The target's sequence, numbered from its first residue: MSYFLVYVTTSSEYEATNIAEVVVKGRQAACANILGKSTSIYNWEGELKTETETVLLLKTTTEKLDPLIKRLKQIHSYECPCIIALGIQQGNADFLNWIAKEVS
The starting binder, a nanobody numbered straight along the chain rather than by an antibody scheme: QVQLQESGGGLVQAGGSLRLSCAGSGRISSASAMAWFRQAPGKEREFVSSITTRGDFTVYRDSVKGRFTIARDNAANAVYLQMNSLKPEDTAVYYCAAFRGPPPHYYWGQGTQVTVSS

The target was CutA, the divalent-cation tolerance protein, here from Alphaproteobacteria. Every structure and every effect on binding in what follows was calculated, not measured, and would need experiments to confirm it.

The site brought together three parts of the target. One was a strand surface with aromatic and charged residues, including Y42, W44, E51 and E53. Next came a loop running through S77, Y78, E79 and C80. The third was a helical patch around Y14, N18 and V22, with I75 nearby. So a binder faced rings, exposed backbone, several negative charges and a little grease. The nanobody had its three variable loops, CDR1, CDR2 and CDR3, to meet them. The starting design had no modelled pose that could be trusted, so it was the first working design without a contact map.

The first mutant carried two swaps in CDR3: R to N at position 100 and Y to N at position 106. With no reliable pose, we couldn't say what R100 or Y106 touched. With both swaps, the binder was predicted to grip the target worse, and the working design stayed as it was. The mutant had no dependable pose either, so contacts don't explain the result. The pair removed a positive charge and an aromatic ring, and either loss might have mattered.

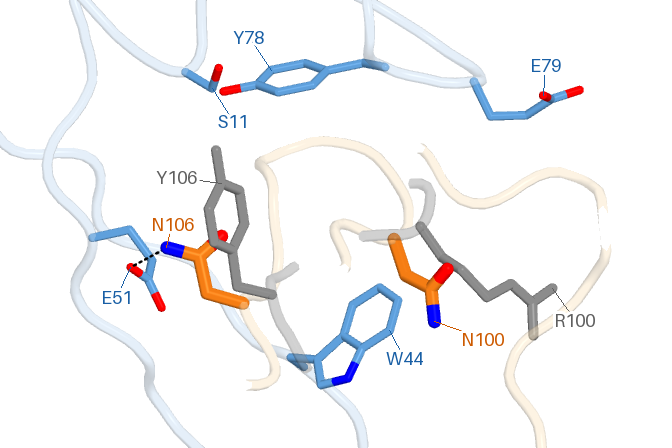
R to N at position 100 and Y to N at position 106, near target residues S11, W44, E51, Y78 and E79; old side chains are gray, new ones orange and target residues blue. Each close-up shows one of several predicted models, with close polar atoms joined by dashes; the discussion ignores those that don't recur across predictions.

The second mutant changed two neighboring CDR3 prolines: P to S at position 102 and P to H at position 103. Their old contacts were unknown too. The pair was evaluated for its effect on binding, and the predicted call was favorable, so both swaps went into the working design. Now there was a confident pose, with S102 against the target's C80 and H103 against Y42. A small polar residue and an aromatic one probably suited those neighbors better than two prolines, though this mutant can't divide the credit.

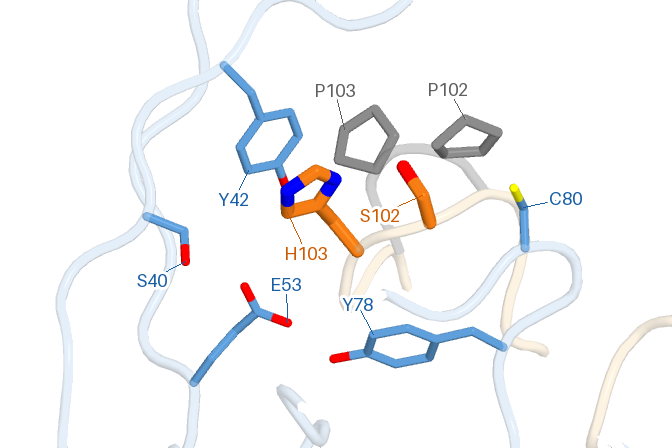
P to S at position 102 and P to H at position 103, with the old binder laid onto the new pose, near target residues S40, Y42, E53, Y78 and C80.

Next came R to D at position 100 with P to G at position 104, both in CDR3. In the working design, R100 lay against W44 and formed a salt bridge with the target's E79, while P104 rested on S11, E51 and E53. For the double mutant, the model gave a predicted affinity loss, and neither swap was kept. No trustworthy pose came back. Aspartate would put a negative charge where arginine had paired with E79, a likely problem, but the loss of P104 could have contributed.

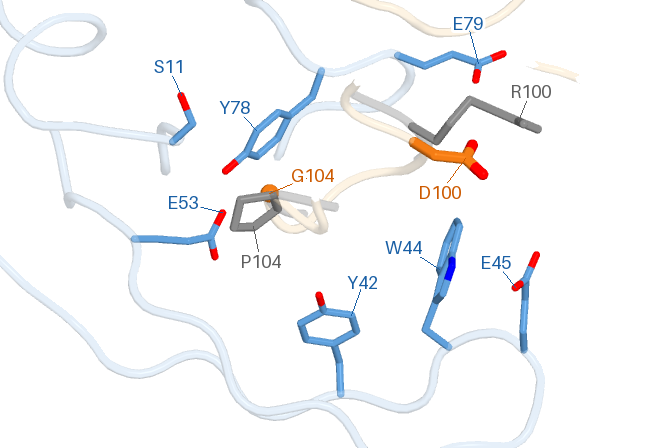
R to D at position 100 and P to G at position 104, near target residues S11, Y42, W44, E45, E53, Y78 and E79.

The following mutant returned to the neighboring pair, with S to L at position 102 and H to I at position 103. S102 had been sitting against C80 and H103 against Y42. According to the structural model, the two swaps together sharply decreased predicted binding, so the working design kept its serine and histidine. The confident pose was gone. Both polar side chains had become greasy ones, which may have suited this spot poorly, but the mutant can't say which change did more harm.

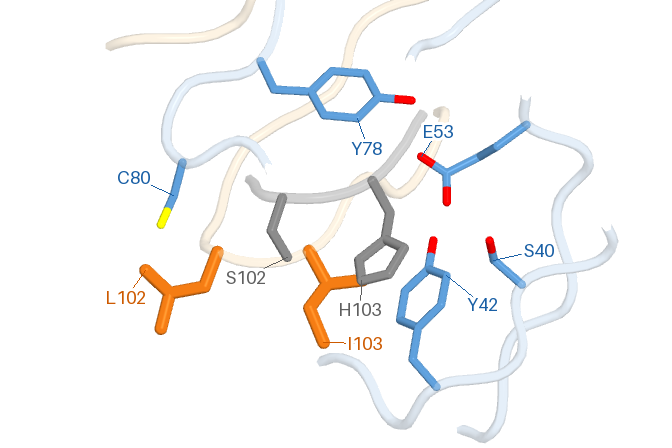
S to L at position 102 and H to I at position 103, near target residues S40, Y42, E53, Y78 and C80.

Then a single swap in CDR2: T to F at position 52. The threonine had nestled against I75 of the target. With phenylalanine there, the binder was predicted to grip the target far worse, and threonine stayed. The model no longer offered a pose worth reading. The likeliest reason is size: a large ring had to fit where a small side chain had been.

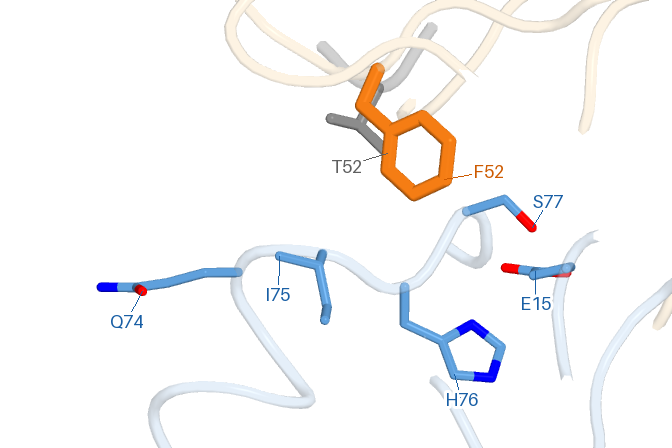
T to F at position 52, near target residues E15, Q74, I75, H76 and S77.

Another double mutant paired F to E at position 57, in CDR2, with Y to F at position 107, in CDR3. F57 had covered N18, V22 and I75, whereas Y107 only grazed W44 and E45. The pair was evaluated for its effect on binding, and the predicted call was unfavorable; neither swap was carried forward. Again the pose fell below what we could trust. Replacing a greasy ring with a charged side chain beside V22 and I75 is a plausible cause, though the change at 107 can't be ruled out.

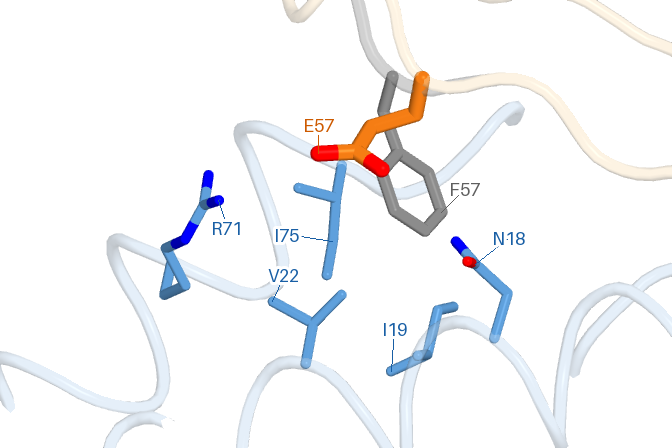
F to E at position 57, near target residues N18, I19, V22, R71 and I75.

Position 102 came up again, this time alone: S to D. The serine still sat against C80. For this mutant, the model gave a large predicted affinity loss, and serine remained. There was no reliable pose to inspect. Aspartate adds a negative charge close to a loop that already contains E79, so repulsion is a reasonable guess.

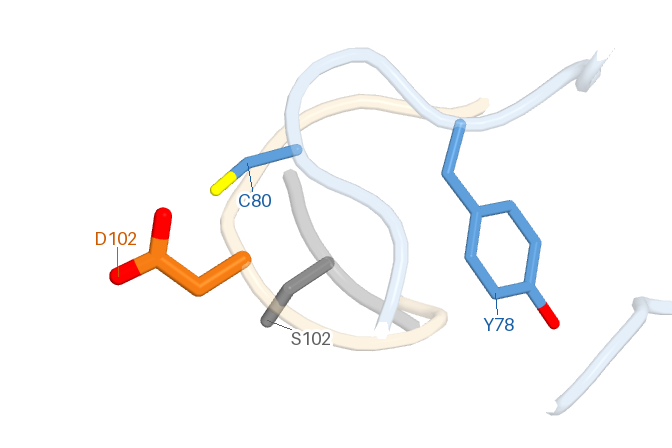
S to D at position 102, near target residues Y78 and C80.

The next mutant had H to N at position 105, still in CDR3. H105 had packed against W44. According to the structural model, this swap increased predicted binding, and N105 joined the working design. The asparagine side chain made a hydrogen bond to Y42 and rested against both Y42 and W44. Its compact polar group seems to have served this pair of rings better than histidine did.

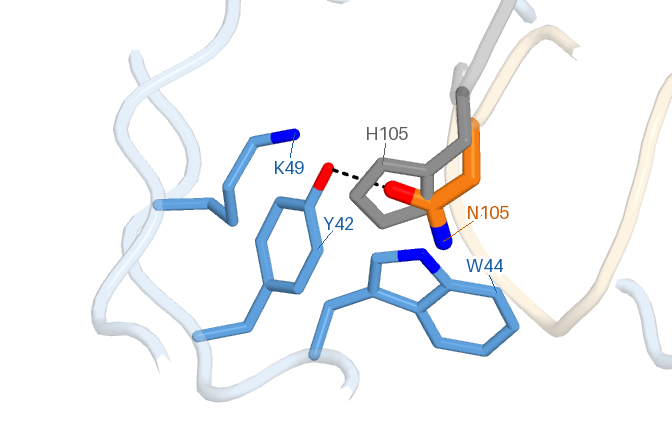
H to N at position 105, near target residues Y42, W44 and K49.

After that, S to G at position 32, in CDR1, was combined with R to Y at position 100. S32's side chain had hydrogen-bonded to the backbone of S77, Y78 and E79, and it also lay against E79. R100 still packed on W44 and held its salt bridge with E79. With both swaps, the binder was predicted to grip the target about the same, and the working design wasn't changed. G32 kept only light touches along the loop, while Y100 still packed on W44 without the salt bridge. One swap may have offset the other, but this mutant can't show it.

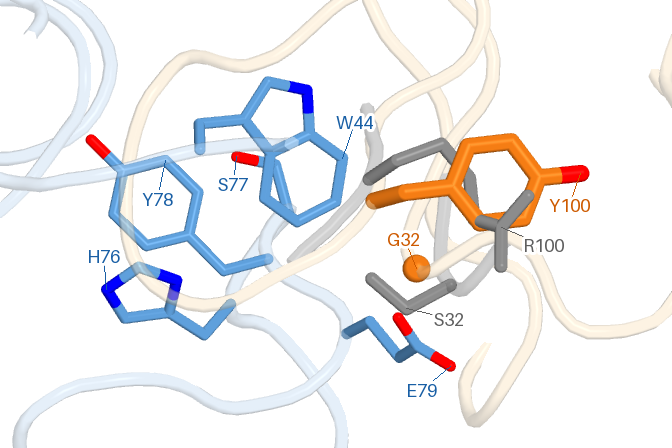
S to G at position 32 and R to Y at position 100, near target residues W44, H76, S77, Y78 and E79.

Then came G to R at position 101, in the middle of CDR3. With no side chain to offer, G101 had worked through its backbone, hydrogen-bonding with the backbone of E79 and C80 and making a further bond to E79. The swap was evaluated for its effect on binding, and the predicted call was strongly unfavorable. Glycine stayed. The pose was no longer dependable, probably because a long side chain didn't fit where the two backbones had met.

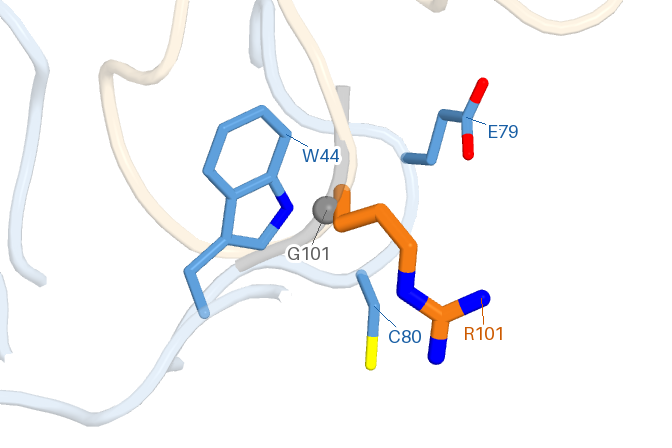
G to R at position 101, near target residues W44, E79 and C80.

The next swap was H to Y at position 103. H103 had been resting on Y42. For this mutant, the model gave a predicted affinity loss, so histidine was kept. Yet Y103 touched more of the target, reaching S40 and E53 as well as Y42. Next door, S102 lost its packing on C80 but gained a side-chain hydrogen bond to that residue's backbone. These contacts don't explain the loss; the larger ring may have carried a cost they don't show.

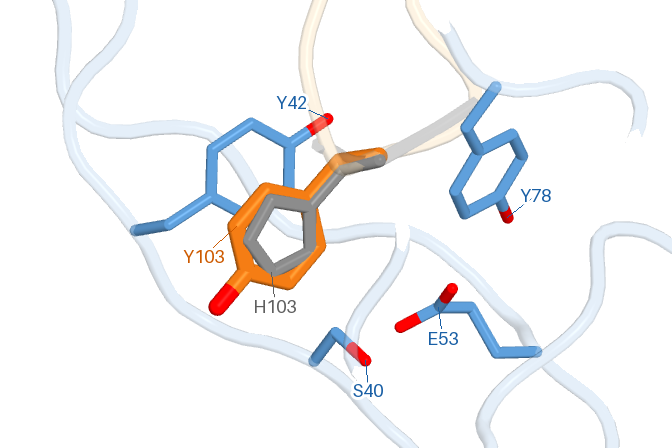
H to Y at position 103, near target residues S40, Y42, E53 and Y78.

Back in CDR2, the next mutant had G to S at position 55. G55 had made no steady contact with the target. According to the structural model, the swap increased predicted binding, and S55 entered the working design. Its side chain hydrogen-bonded to the backbone of Q74. Elsewhere, T52 no longer packed on I75, and R100 lost its salt bridge with E79. The new polar contact probably helped, since glycine has no side chain with which to make it.

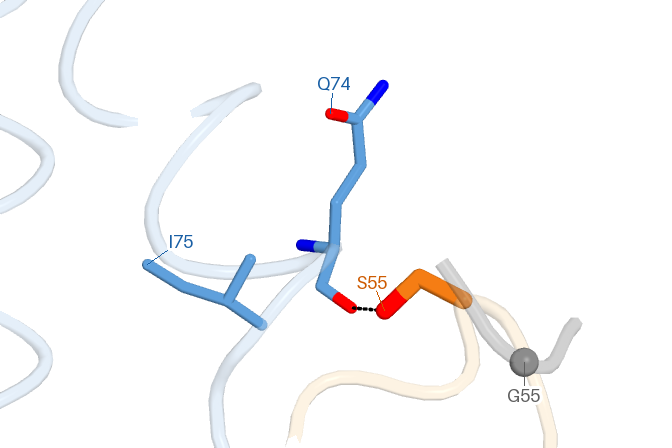
G to S at position 55, near target residues Q74 and I75.

Next was F to L at position 99, at the start of CDR3. F99 had packed against S11, S77 and Y78. With leucine, the binder was predicted to grip the target better, and L99 was carried forward. It gave up S11 but still covered S77 and Y78, and Y107 now formed a hydrogen bond to W44. Perhaps the smaller greasy side chain simply fitted better here.

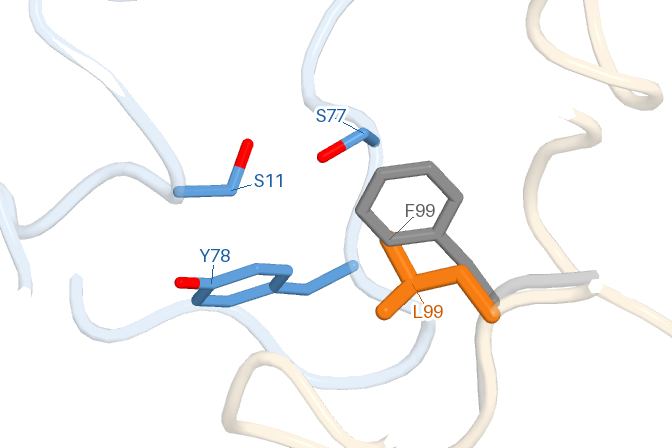
F to L at position 99, near target residues S11, S77 and Y78.

Position 101 returned with G to E. The glycine was still joined, backbone to backbone, to E79 and C80. This swap was evaluated for its effect on binding, and the predicted call was unfavorable, so it was set aside. The backbone bonds survived, and E101 even packed on W44 and hydrogen-bonded to it. But R100 lost its packing on W44, and Y107 lost its hydrogen bond there. The new negative charge also sat close to the target's E45, and repulsion may have outweighed the gains.

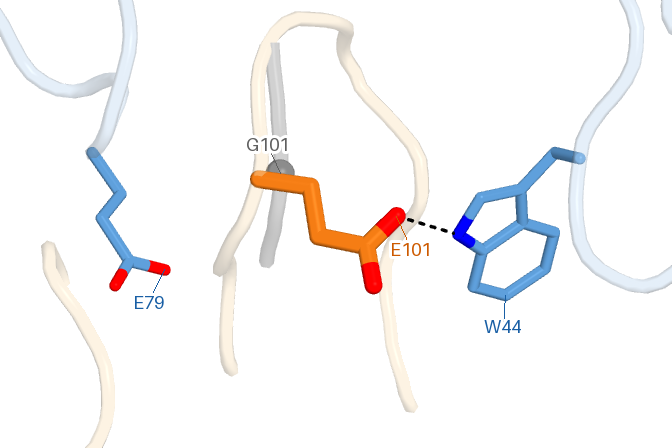
G to E at position 101, near target residues W44 and E79.

Another pair followed: A to T at position 33, in CDR1, and H to W at position 103. A33 had packed on S77, and H103 on Y42. For the two together, the model gave a predicted affinity loss, and the working design kept both old residues. T33 still packed on S77 and added a side-chain hydrogen bond to its backbone. W103 spread over S40, Y42, W44 and E53, while S102 hydrogen-bonded to the backbone of C80. Against that, S32 lost its bond to the backbone of E79, R100 its packing on W44, and Y107 its hydrogen bond to W44. Added bulk may have disturbed these neighbors, but we can't assign the blame to one swap.

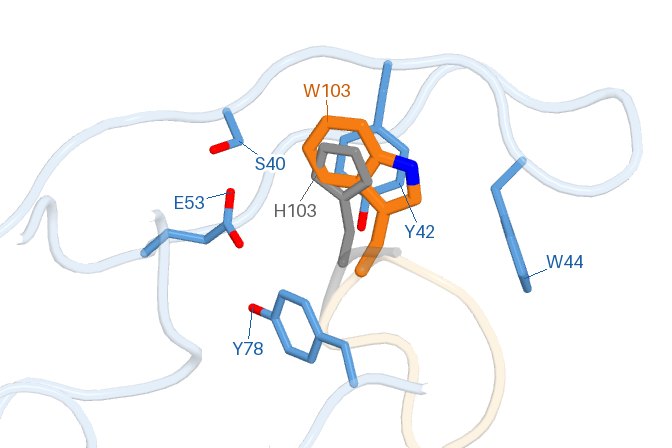
H to W at position 103, near target residues S40, Y42, W44, E53 and Y78.

The next mutant tested T to N at position 52. By now, T52 made only light contact with Q74, I75, H76 and S77. According to the structural model, the swap left predicted binding unaffected, and threonine stayed. N52's side chain did hydrogen-bond to the backbone of Q74 and H76, while R54's side chain reached the backbone of H76 and Y78. Why those extra bonds brought no predicted gain isn't clear from the contacts.

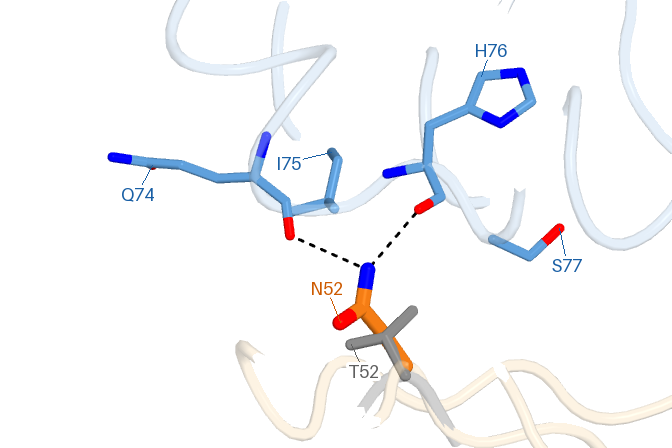
T to N at position 52, near target residues Q74, I75, H76 and S77.

Then S to D at position 32 was paired with S to R at position 55. S32's side chain had hydrogen-bonded to the backbone of S77 and E79, and it packed on Y78 and E79. S55 had its bond to the backbone of Q74. With both swaps, the binder was predicted to grip the target far worse, and neither was kept. D32 retained the bond to E79's backbone but put its negative charge near E79's own, and R55 merely brushed Q74. Charge repulsion and the lost serine bond are both plausible causes, and they can't be separated here.

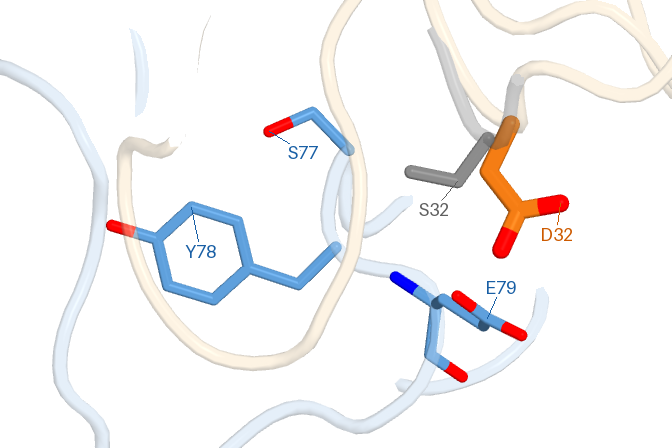
S to D at position 32, near target residues S77, Y78 and E79.

Position 103 then had H to P, bringing back the starting residue in a much-changed loop. H103 was still packed on Y42. The swap was evaluated for its effect on binding, and the predicted call was strongly unfavorable; histidine remained. P103 touched Y42 and E53, T52 packed on S77, and S102 gained contacts with Y78 and the backbone of C80. But S32 lost its bond to E79's backbone, and G101 lost its backbone bonds with both E79 and C80. Proline's rigidity may have disturbed the loop.

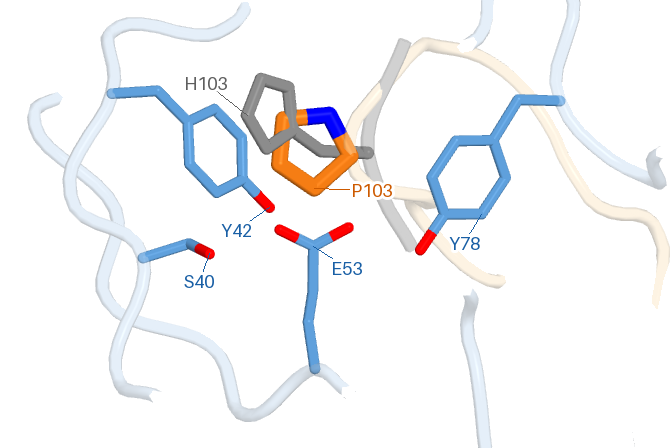
H to P at position 103, near target residues S40, Y42, E53 and Y78.

The last mutant had A to L at position 33. A33 had packed on S77. For this swap, the model gave a predicted affinity loss, and alanine stayed. L33 still packed on S77, but L99 no longer did, and D62 lost its contact with Y14. The extra bulk probably crowded its surroundings.

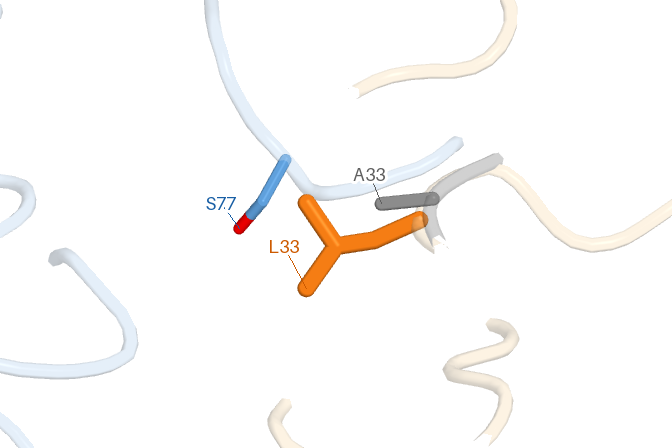
A to L at position 33, near target residue S77.

The working design at that point was the best of the run, predicted to bind far better than the start, with a confident modelled interface. It carried S55, L99, S102, H103 and N105: QVQLQESGGGLVQAGGSLRLSCAGSGRISSASAMAWFRQAPGKEREFVSSITTRSDFTVYRDSVKGRFTIARDNAANAVYLQMNSLKPEDTAVYYCAALRGSHPNYYWGQGTQVTVSS

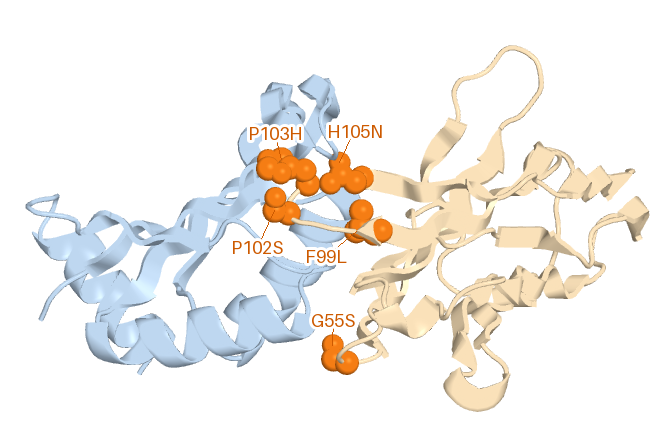
The whole final complex, with the target in pale blue, the binder in pale orange and the side chains that differ from the start as orange spheres.

So what do the predictions favor against this target? In the middle of CDR3, keep glycine at 101. Its backbone pairs with E79 and C80, and both longer, charged side chains tested there came out worse. At 102, favor small, polar serine beside C80; aspartate alone was far worse, while leucine was tested only alongside another swap. At 103, favor histidine on Y42. Tyrosine and proline each lost on their own, even though both touched more residues, so a longer contact list isn't proof of better binding.

Asparagine at 105 suits Y42 and W44, where it can both pack and hydrogen-bond. Leucine at 99 covers S77 and Y78, and was favored over phenylalanine. P104 rests on E51 and E53, but its only test came with a change at 100. Position 100 itself is less settled, because all its swaps came in pairs. Arginine still packs on W44 in the final model, though its salt bridge with E79 is gone.

In CDR1, small residues look best: alanine at 33, where leucine alone lost, and probably serine at 32, whose side chain bonds to the loop's backbone. In CDR2, serine at 55 reaches the backbone of Q74. Position 52 accepted threonine or asparagine about equally, but not bulky phenylalanine. F57 covers N18, V22 and I75, so a greasy ring seems right there, with the caution that its one test was a double swap. V59 and F47 add greasy contacts around Y14, but neither was tested.

What to avoid, then, is bulk at 33, 52 and 101, and new negative charge near E45 and E79. The predictions favor small side chains where the backbones meet, compact polar groups that can reach exposed backbone or the strand's rings, and greasy cover over the helical patch.